# Mutating a minibinder against a Corynebacterium RapZ C-terminal domain protein

The target was a RapZ C-terminal domain-containing protein from Corynebacterium, possibly a single domain of it. Its binding site lay mainly along a helical surface, with a hydrophobic middle and polar or charged edges.

Target sequence: MIQFVSYGIKNGPPPAFDVLIDCLDLPDPSPVVLDTPGTTAEVAEVILGANPLVQSWLQVVTALVLERMKTDGSFTVAFACSAGWHRSPFAAEHVAAMLRAAGVEVAVCHRDLEVIG

Starting minibinder, 91 residues: SEADVLTEEDRELLEEIVESAKEILGLSDEEVERAEKRANKNAAAAIAVALRLSVEVQRSPGEDESEEMRRIRRRFWRAVVRLHERIMARR

Computed backbone of the complex, before any changes:
């Protein structure tokens, strides 16, 4: 089982992980979208539209996960950005979607988007 | 095919990738030479070497890494993404 966890660096220590993906290089959408989480099409359009390299960034991360799978049957990938609201949830969702399209099962958790319930 | 041919700019990015990986992973001169030889065969080989190095570089870094090391890691990652984009744009 491959597990994805997105989180914000500002919100405490990282979750347990085997692979850390630093999402701070992705365009920061917060100047345009403040209250909408990175799991939405609105935020995705802003990030993808801001820099054509974002698509390649996502493809490279997907390829890295596929490569790791050749040796490991189960591992956790942590996606980090500043607050855990926009960039890291966006990255985790899009990479997971590409893996699922390739027949890979991925569980996704957005640590800092969950509201206390 | 023409998509498999490495340009001079691609080779510059490869050099950055391998040199930054050397700093991050502590590779010997022999390991660097071997990686460069393999990567310079064609575009597919370049991507394969860059990906293999990425797997090793993305292993869990310590929280106590210096600012200099974090900057080197970002430089590595940006070069890998840029190389990938350039090669895919030609397909």

The structures and binding outcomes described here were all computed, with no laboratory measurements behind them.

Two binder helices formed the starting interface. On helix 3, L51, R52, V55 and Q58 gathered around target A63, L64 and E67. On helix 4, W77 covered target W57, V60, V61 and L64, while R78 paired with target D25. Farther along, binder V81, H84 and E85 met the stretch from target L53 to V60.

Each variant was built on the baseline, meaning the best design so far, and compared with it.

## L51E

The L51E variant was predicted to underperform the baseline in binding by a wide margin. Binder L51, on helix 3, had rested against target A63, L64 and E67, and with glutamate there, no reliable complex emerged. A carboxylate probably suited neither the nonpolar neighbors nor the negative charge of E67.

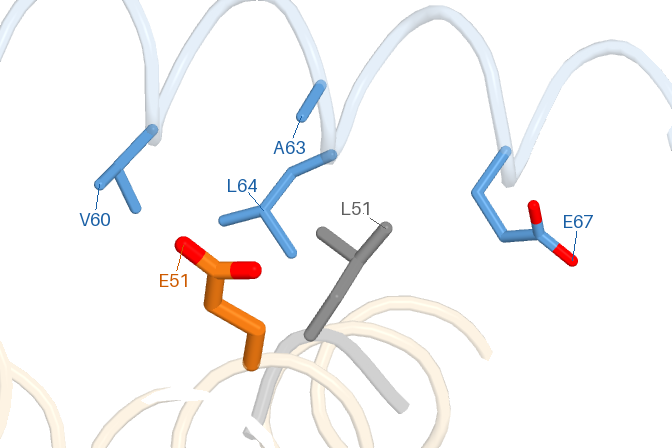
Binder mutation L51E, with the old side chain in gray, the new one in orange, and target V60, A63, L64 and E67 in blue. In every panel, a dashed line is a polar contact in that particular model; the text goes by what most predictions agree on, which may be fewer bonds.

## H84T

When H84T was introduced into the baseline, predicted binding was greatly weakened. The helix 4 histidine had lain across target S56, Q59 and V60, whereas the variant could not be placed with confidence. Short, branched threonine may have lacked the reach to cover that surface.

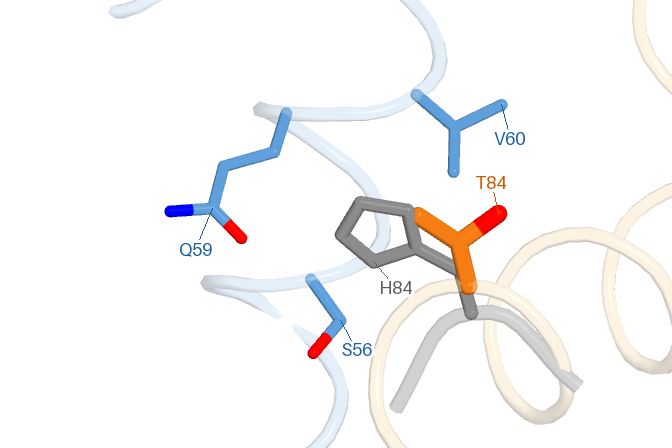
Binder H84T beside target S56, Q59 and V60.

## S60Y/W77V

Modelled binding by the S60Y/W77V variant trailed that of the baseline. Binder W77 had spanned target W57, V60, V61 and L64, but valine only grazed W57. In a binder loop, S60 had brushed target D18, and tyrosine found no lasting partner. Elsewhere, binder R74 gained a salt bridge to target D22, and binder L51 lost touch with target E67. Uncovering the hydrophobic patch was the likeliest cost, though neither mutation was tested alone.

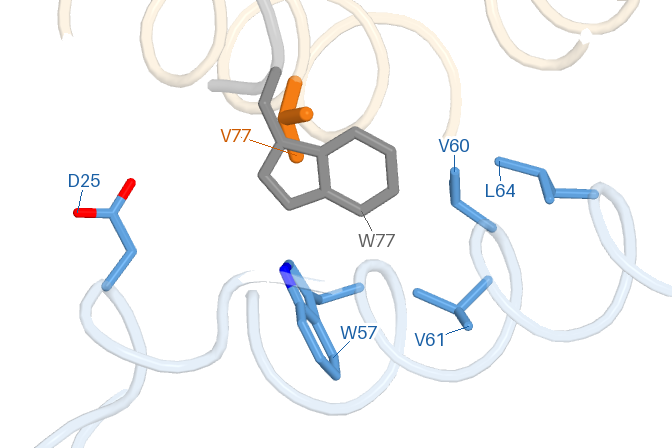
Binder W77V with target W57, V60, V61 and L64.

## V55I/R82A

The V55I/R82A variant heavily underperformed the baseline in predicted binding. V55 on helix 3 had leaned on target E67, and R82 on helix 4 had just reached target L53. The variant's binding mode was uncertain. Isoleucine's extra carbon may have crowded the site, but its effect could not be separated from the loss of arginine.

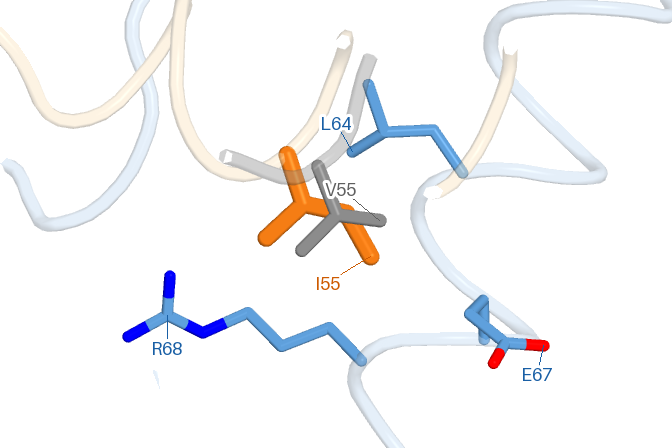
Binder V55I near target L64, E67 and R68.

## Q58K

With Q58K introduced, computed binding was sharply weakened. The helix 3 glutamine had sat against target L64, and the lysine variant yielded no trustworthy arrangement. A full charge was plausibly harder to accommodate beside leucine than a neutral amide.

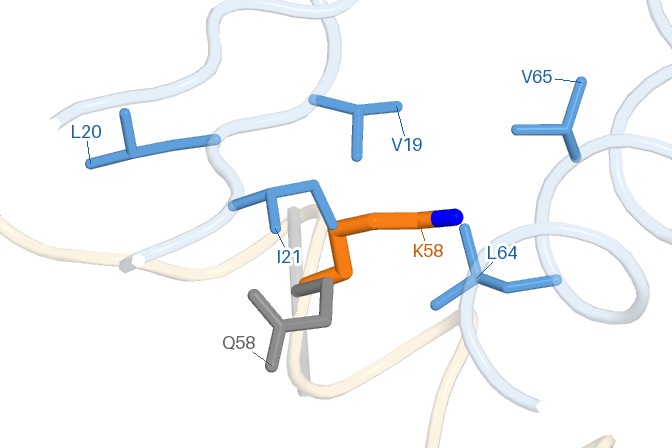
Binder Q58K, laid onto the earlier design's pose, with target V19, L20, I21, L64 and V65.

## V55K

Predicted binding by the V55K variant fell far behind that of the baseline. Binder V55 had contacted target E67, so lysine might have offered a salt bridge, yet no dependable complex formed. The position seemed to need a compact side chain more than an opposite charge.

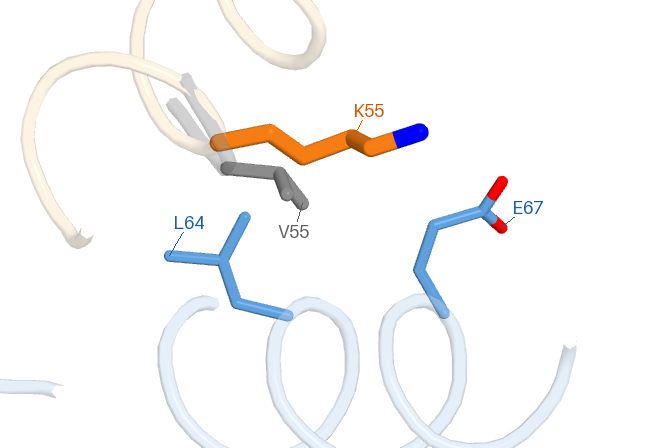
Binder V55K beside target L64 and E67.

## L51R/R82M

The L51R/R82M variant was predicted to bind far less well than the baseline. It replaced the binder leucine touching target A63, L64 and E67 and the arginine skimming target L53, and its placement was unresolved. A long, charged residue at 51 may have disrupted nonpolar packing, although R82M could also have contributed.

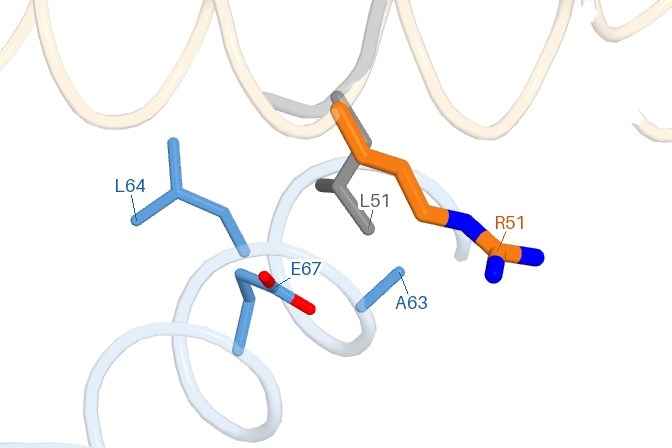
Binder L51R, laid onto the earlier design's pose, with target A63, L64 and E67.

## R52N

When R52N was introduced, modelled binding was severely weakened. Binder R52 had formed a salt bridge from helix 3 to target E67, and the variant had no well-defined position on the target. Asparagine, short and neutral, could not replace that ion pair, which probably helped anchor the starting design.

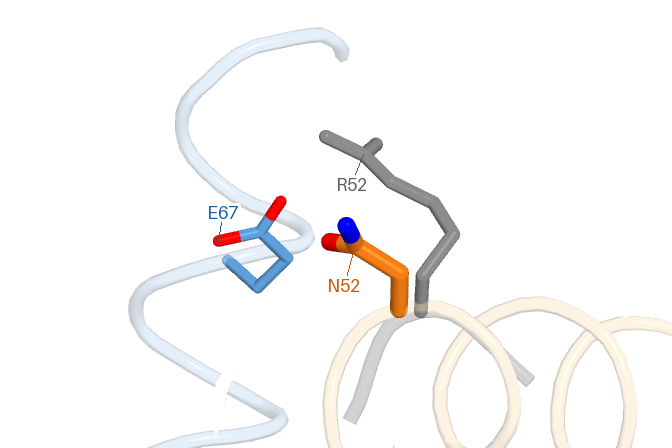
Binder R52N with target E67.

## V55T

Computed binding by the V55T variant trailed that of the baseline. Threonine kept valine's contact with target E67, but binder L51 lost its own contact with that residue. Because the two side chains have nearly the same shape, the result suggested that a methyl group served better here than a hydroxyl.

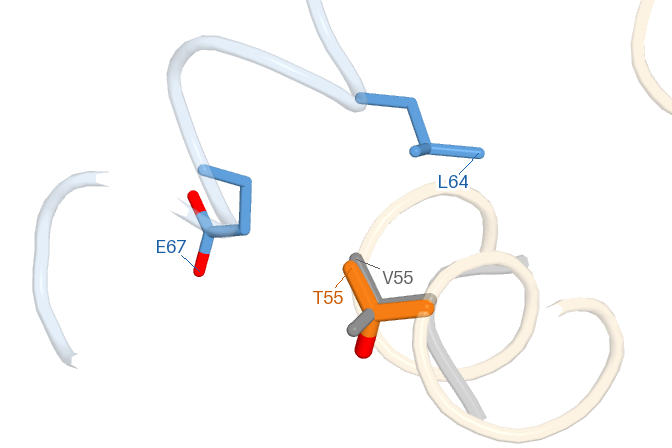
Binder V55T next to target L64 and E67.

## S60A

The S60A variant paralleled the baseline in predicted binding. This binder loop position exchanged a glancing contact with target D18 for packing against target F17. The small nonpolar contact apparently added little, and the mutation was not kept.

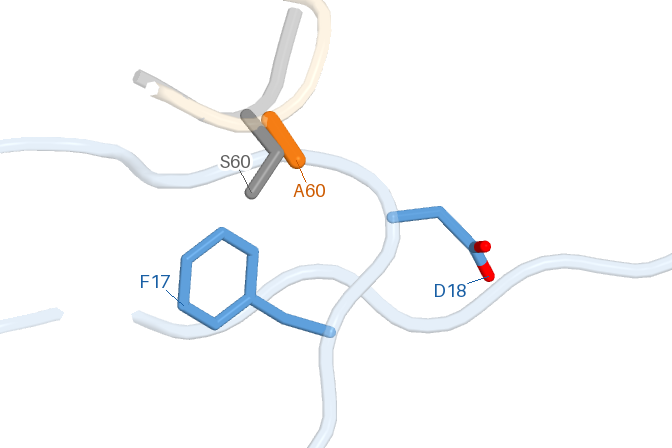
Binder S60A near target F17 and D18.

## S60Q

Introducing S60Q left predicted binding essentially unchanged. Glutamine gave up serine's faint contact with target D18 and made no stable replacement. Elsewhere, binder H84 and E85 gained hydrogen bonds to target S56, the latter involving backbone, without evident benefit. Position 60 appeared tolerant, and the starting design remained the baseline.

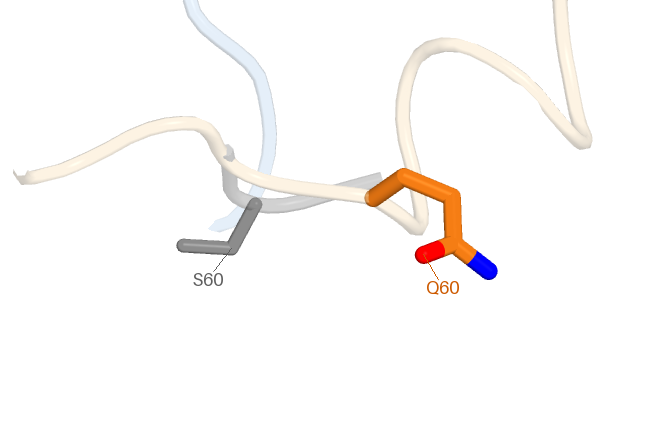
Binder S60Q, with the old binder laid onto the new pose and no target residue close enough to draw.

## Q58I/R82D

Modelled binding by the Q58I/R82D variant lagged far behind that of the baseline. Binder Q58 had met target L64, and R82 had lightly touched target L53. No credible complex remained to explain the loss. Branching at 58, charge reversal at 82, or both could have been responsible.

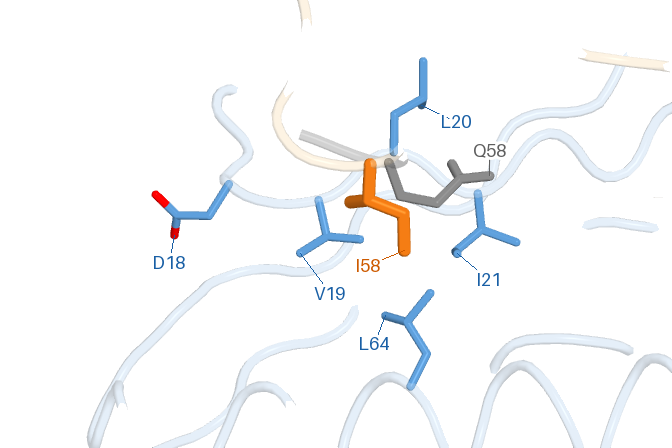
Binder Q58I, laid onto the earlier design's pose, with target D18, V19, L20, I21 and L64.

## E85H

The E85H variant outperformed the baseline in predicted binding. Histidine preserved this helix 4 position's packing against target L53 and S56 and added a hydrogen bond to S56. A largely neutral ring probably suited a leucine and serine pair better than a carboxylate did, offering both a flat face and a polar edge. E85H was carried forward as the new baseline.

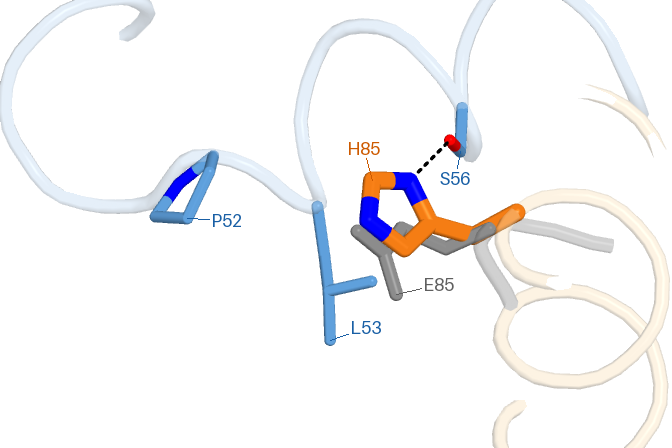
Binder E85H with target P52, L53 and S56.

## V81I/H85L

When V81I/H85L was introduced into that baseline, computed binding was greatly weakened. The binder sat differently on the target. Its V81 had touched target S56, W57 and V60, but isoleucine retained only V60. Leucine at 85 met target W57 in place of L53 and S56, and the hydrogen bond disappeared. Either added bulk at 81 or lost polarity at 85 might have displaced helix 4.

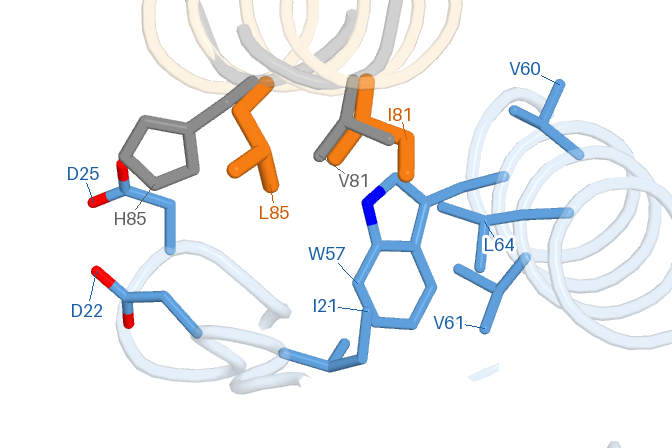
Binder V81I/H85L, with the old binder laid onto the new pose, near target W57, V60, V61 and L64.

## L51F

Predicted binding by the L51F variant fell well short of the baseline's, a large loss. Binder L51 had contacted target A63 and E67 in this baseline, and phenylalanine left the docking uncertain. Hydrophobicity alone seemed insufficient, perhaps because the rigid ring did not fit leucine's space.

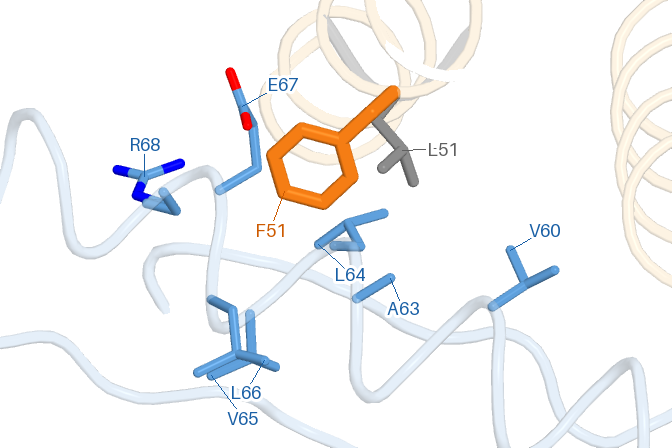
Binder L51F, laid onto the earlier design's pose, with target residues including A63, L64 and E67.

## L51R/R52M

The L51R/R52M variant greatly underperformed the baseline in modelled binding. The binder adopted another arrangement, in which residue 51 left target A63 and E67 and hydrogen-bonded to target S56 and Q59. Methionine at 52 lost the salt bridge to E67 and found no consistent contact. The new hydrogen bonds apparently could not repay the loss of the original fit.

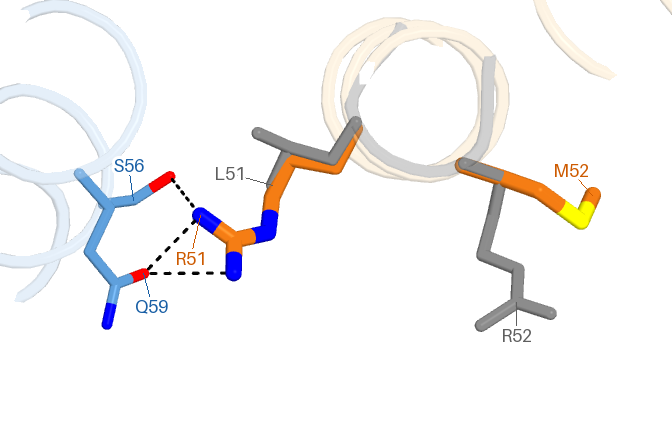
Binder L51R/R52M, with the old binder laid onto the new pose, beside target S56 and Q59.

## R78N/H84W

When R78N/H84W was introduced, predicted binding improved. Binder H84 had contacted target Q59 and V60 in the baseline; tryptophan covered those, extended to S56 and A63, and hydrogen-bonded to Q59. Meanwhile, R78N removed a salt bridge to target D25, leaving a marginal contact. The broad indole plausibly outweighed that loss, consistent with the poor showing of threonine at 84, though neither mutation was isolated. Both joined E85H in the baseline.

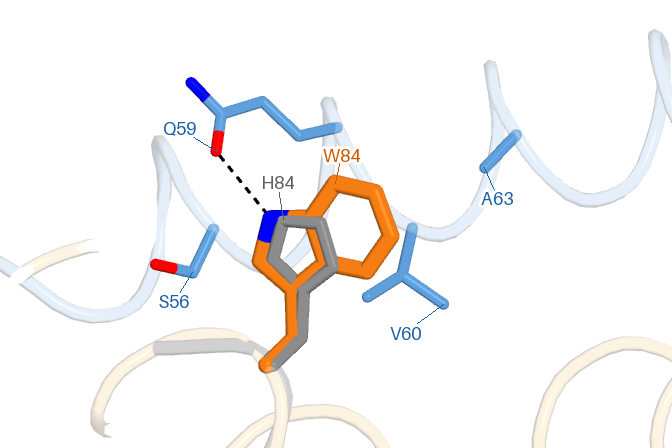
Binder H84W with target S56, Q59, V60 and A63.

## Q58F/V81Y

Computed binding by the Q58F/V81Y variant trailed far behind that of the baseline. Phenylalanine kept glutamine's contacts with target V19 and L64 and added I21. Tyrosine held target W57 and V60 and hydrogen-bonded to W57, but lost S56. Binder R82 gained packing against target L53, while binder H85 stopped packing against S56. The two larger rings may have disturbed the fit, although the contacts did not clearly explain so large a drop.

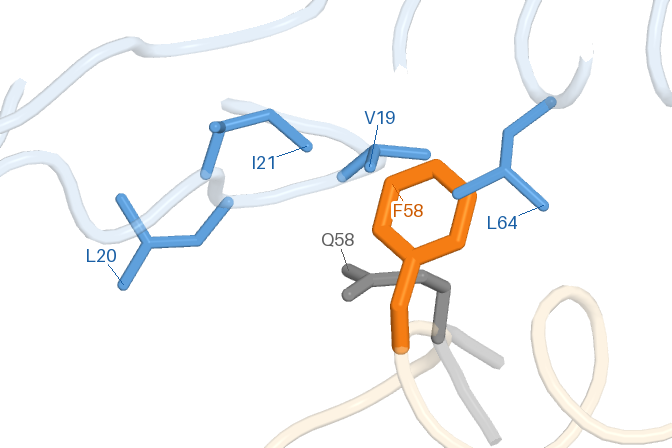
Binder Q58F beside target V19, L20, I21 and L64.

## The final design: R78N/H84W/E85H

The best design carried R78N/H84W/E85H. It was predicted to bind far better than the starting design, and its interface was modelled with confidence.

Final sequence: SEADVLTEEDRELLEEIVESAKEILGLSDEEVERAEKRANKNAAAAIAVALRLSVEVQRSPGEDESEEMRRIRRRFWNAVVRLWHRIMARR

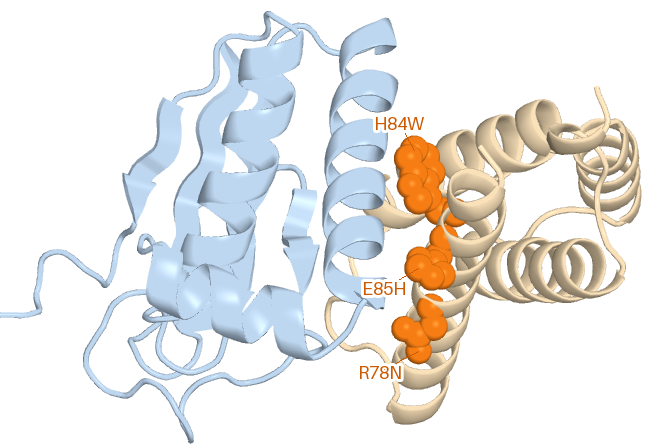
The final complex, with the target in pale blue, the binder in pale orange, and the side chains changed by R78N/H84W/E85H as orange spheres.

## What this target wants from a binder

On binder helix 4, the predictions favored a large aromatic at W77, over target V60 and L64, with small hydrophobic V80 and V81 beside target V60. Toward the polar edge, they favored rings that both packed and hydrogen-bonded: binder W84 with target Q59, and binder H85 with target S56.

On helix 3, they favored retaining aliphatic L51 against target A63, compact nonpolar V55 against target E67 and R68, and neutral Q58 against target V19 and L64. The final salt bridges joined binder R59 to target D72 and binder R74 to target D25, though neither arginine was mutated. Binder R52 mattered in the starting design but was not among the final contacts, while S60 and R78 appeared more dispensable.

The predictions argued against charge at binder positions 51, 55 and 58, a ring at 51, a hydroxyl at 55, and a small residue at 84. With less certainty, since the mutations came in pairs, they also disfavored shrinking 77 or adding bulk at 55, 58 and 81.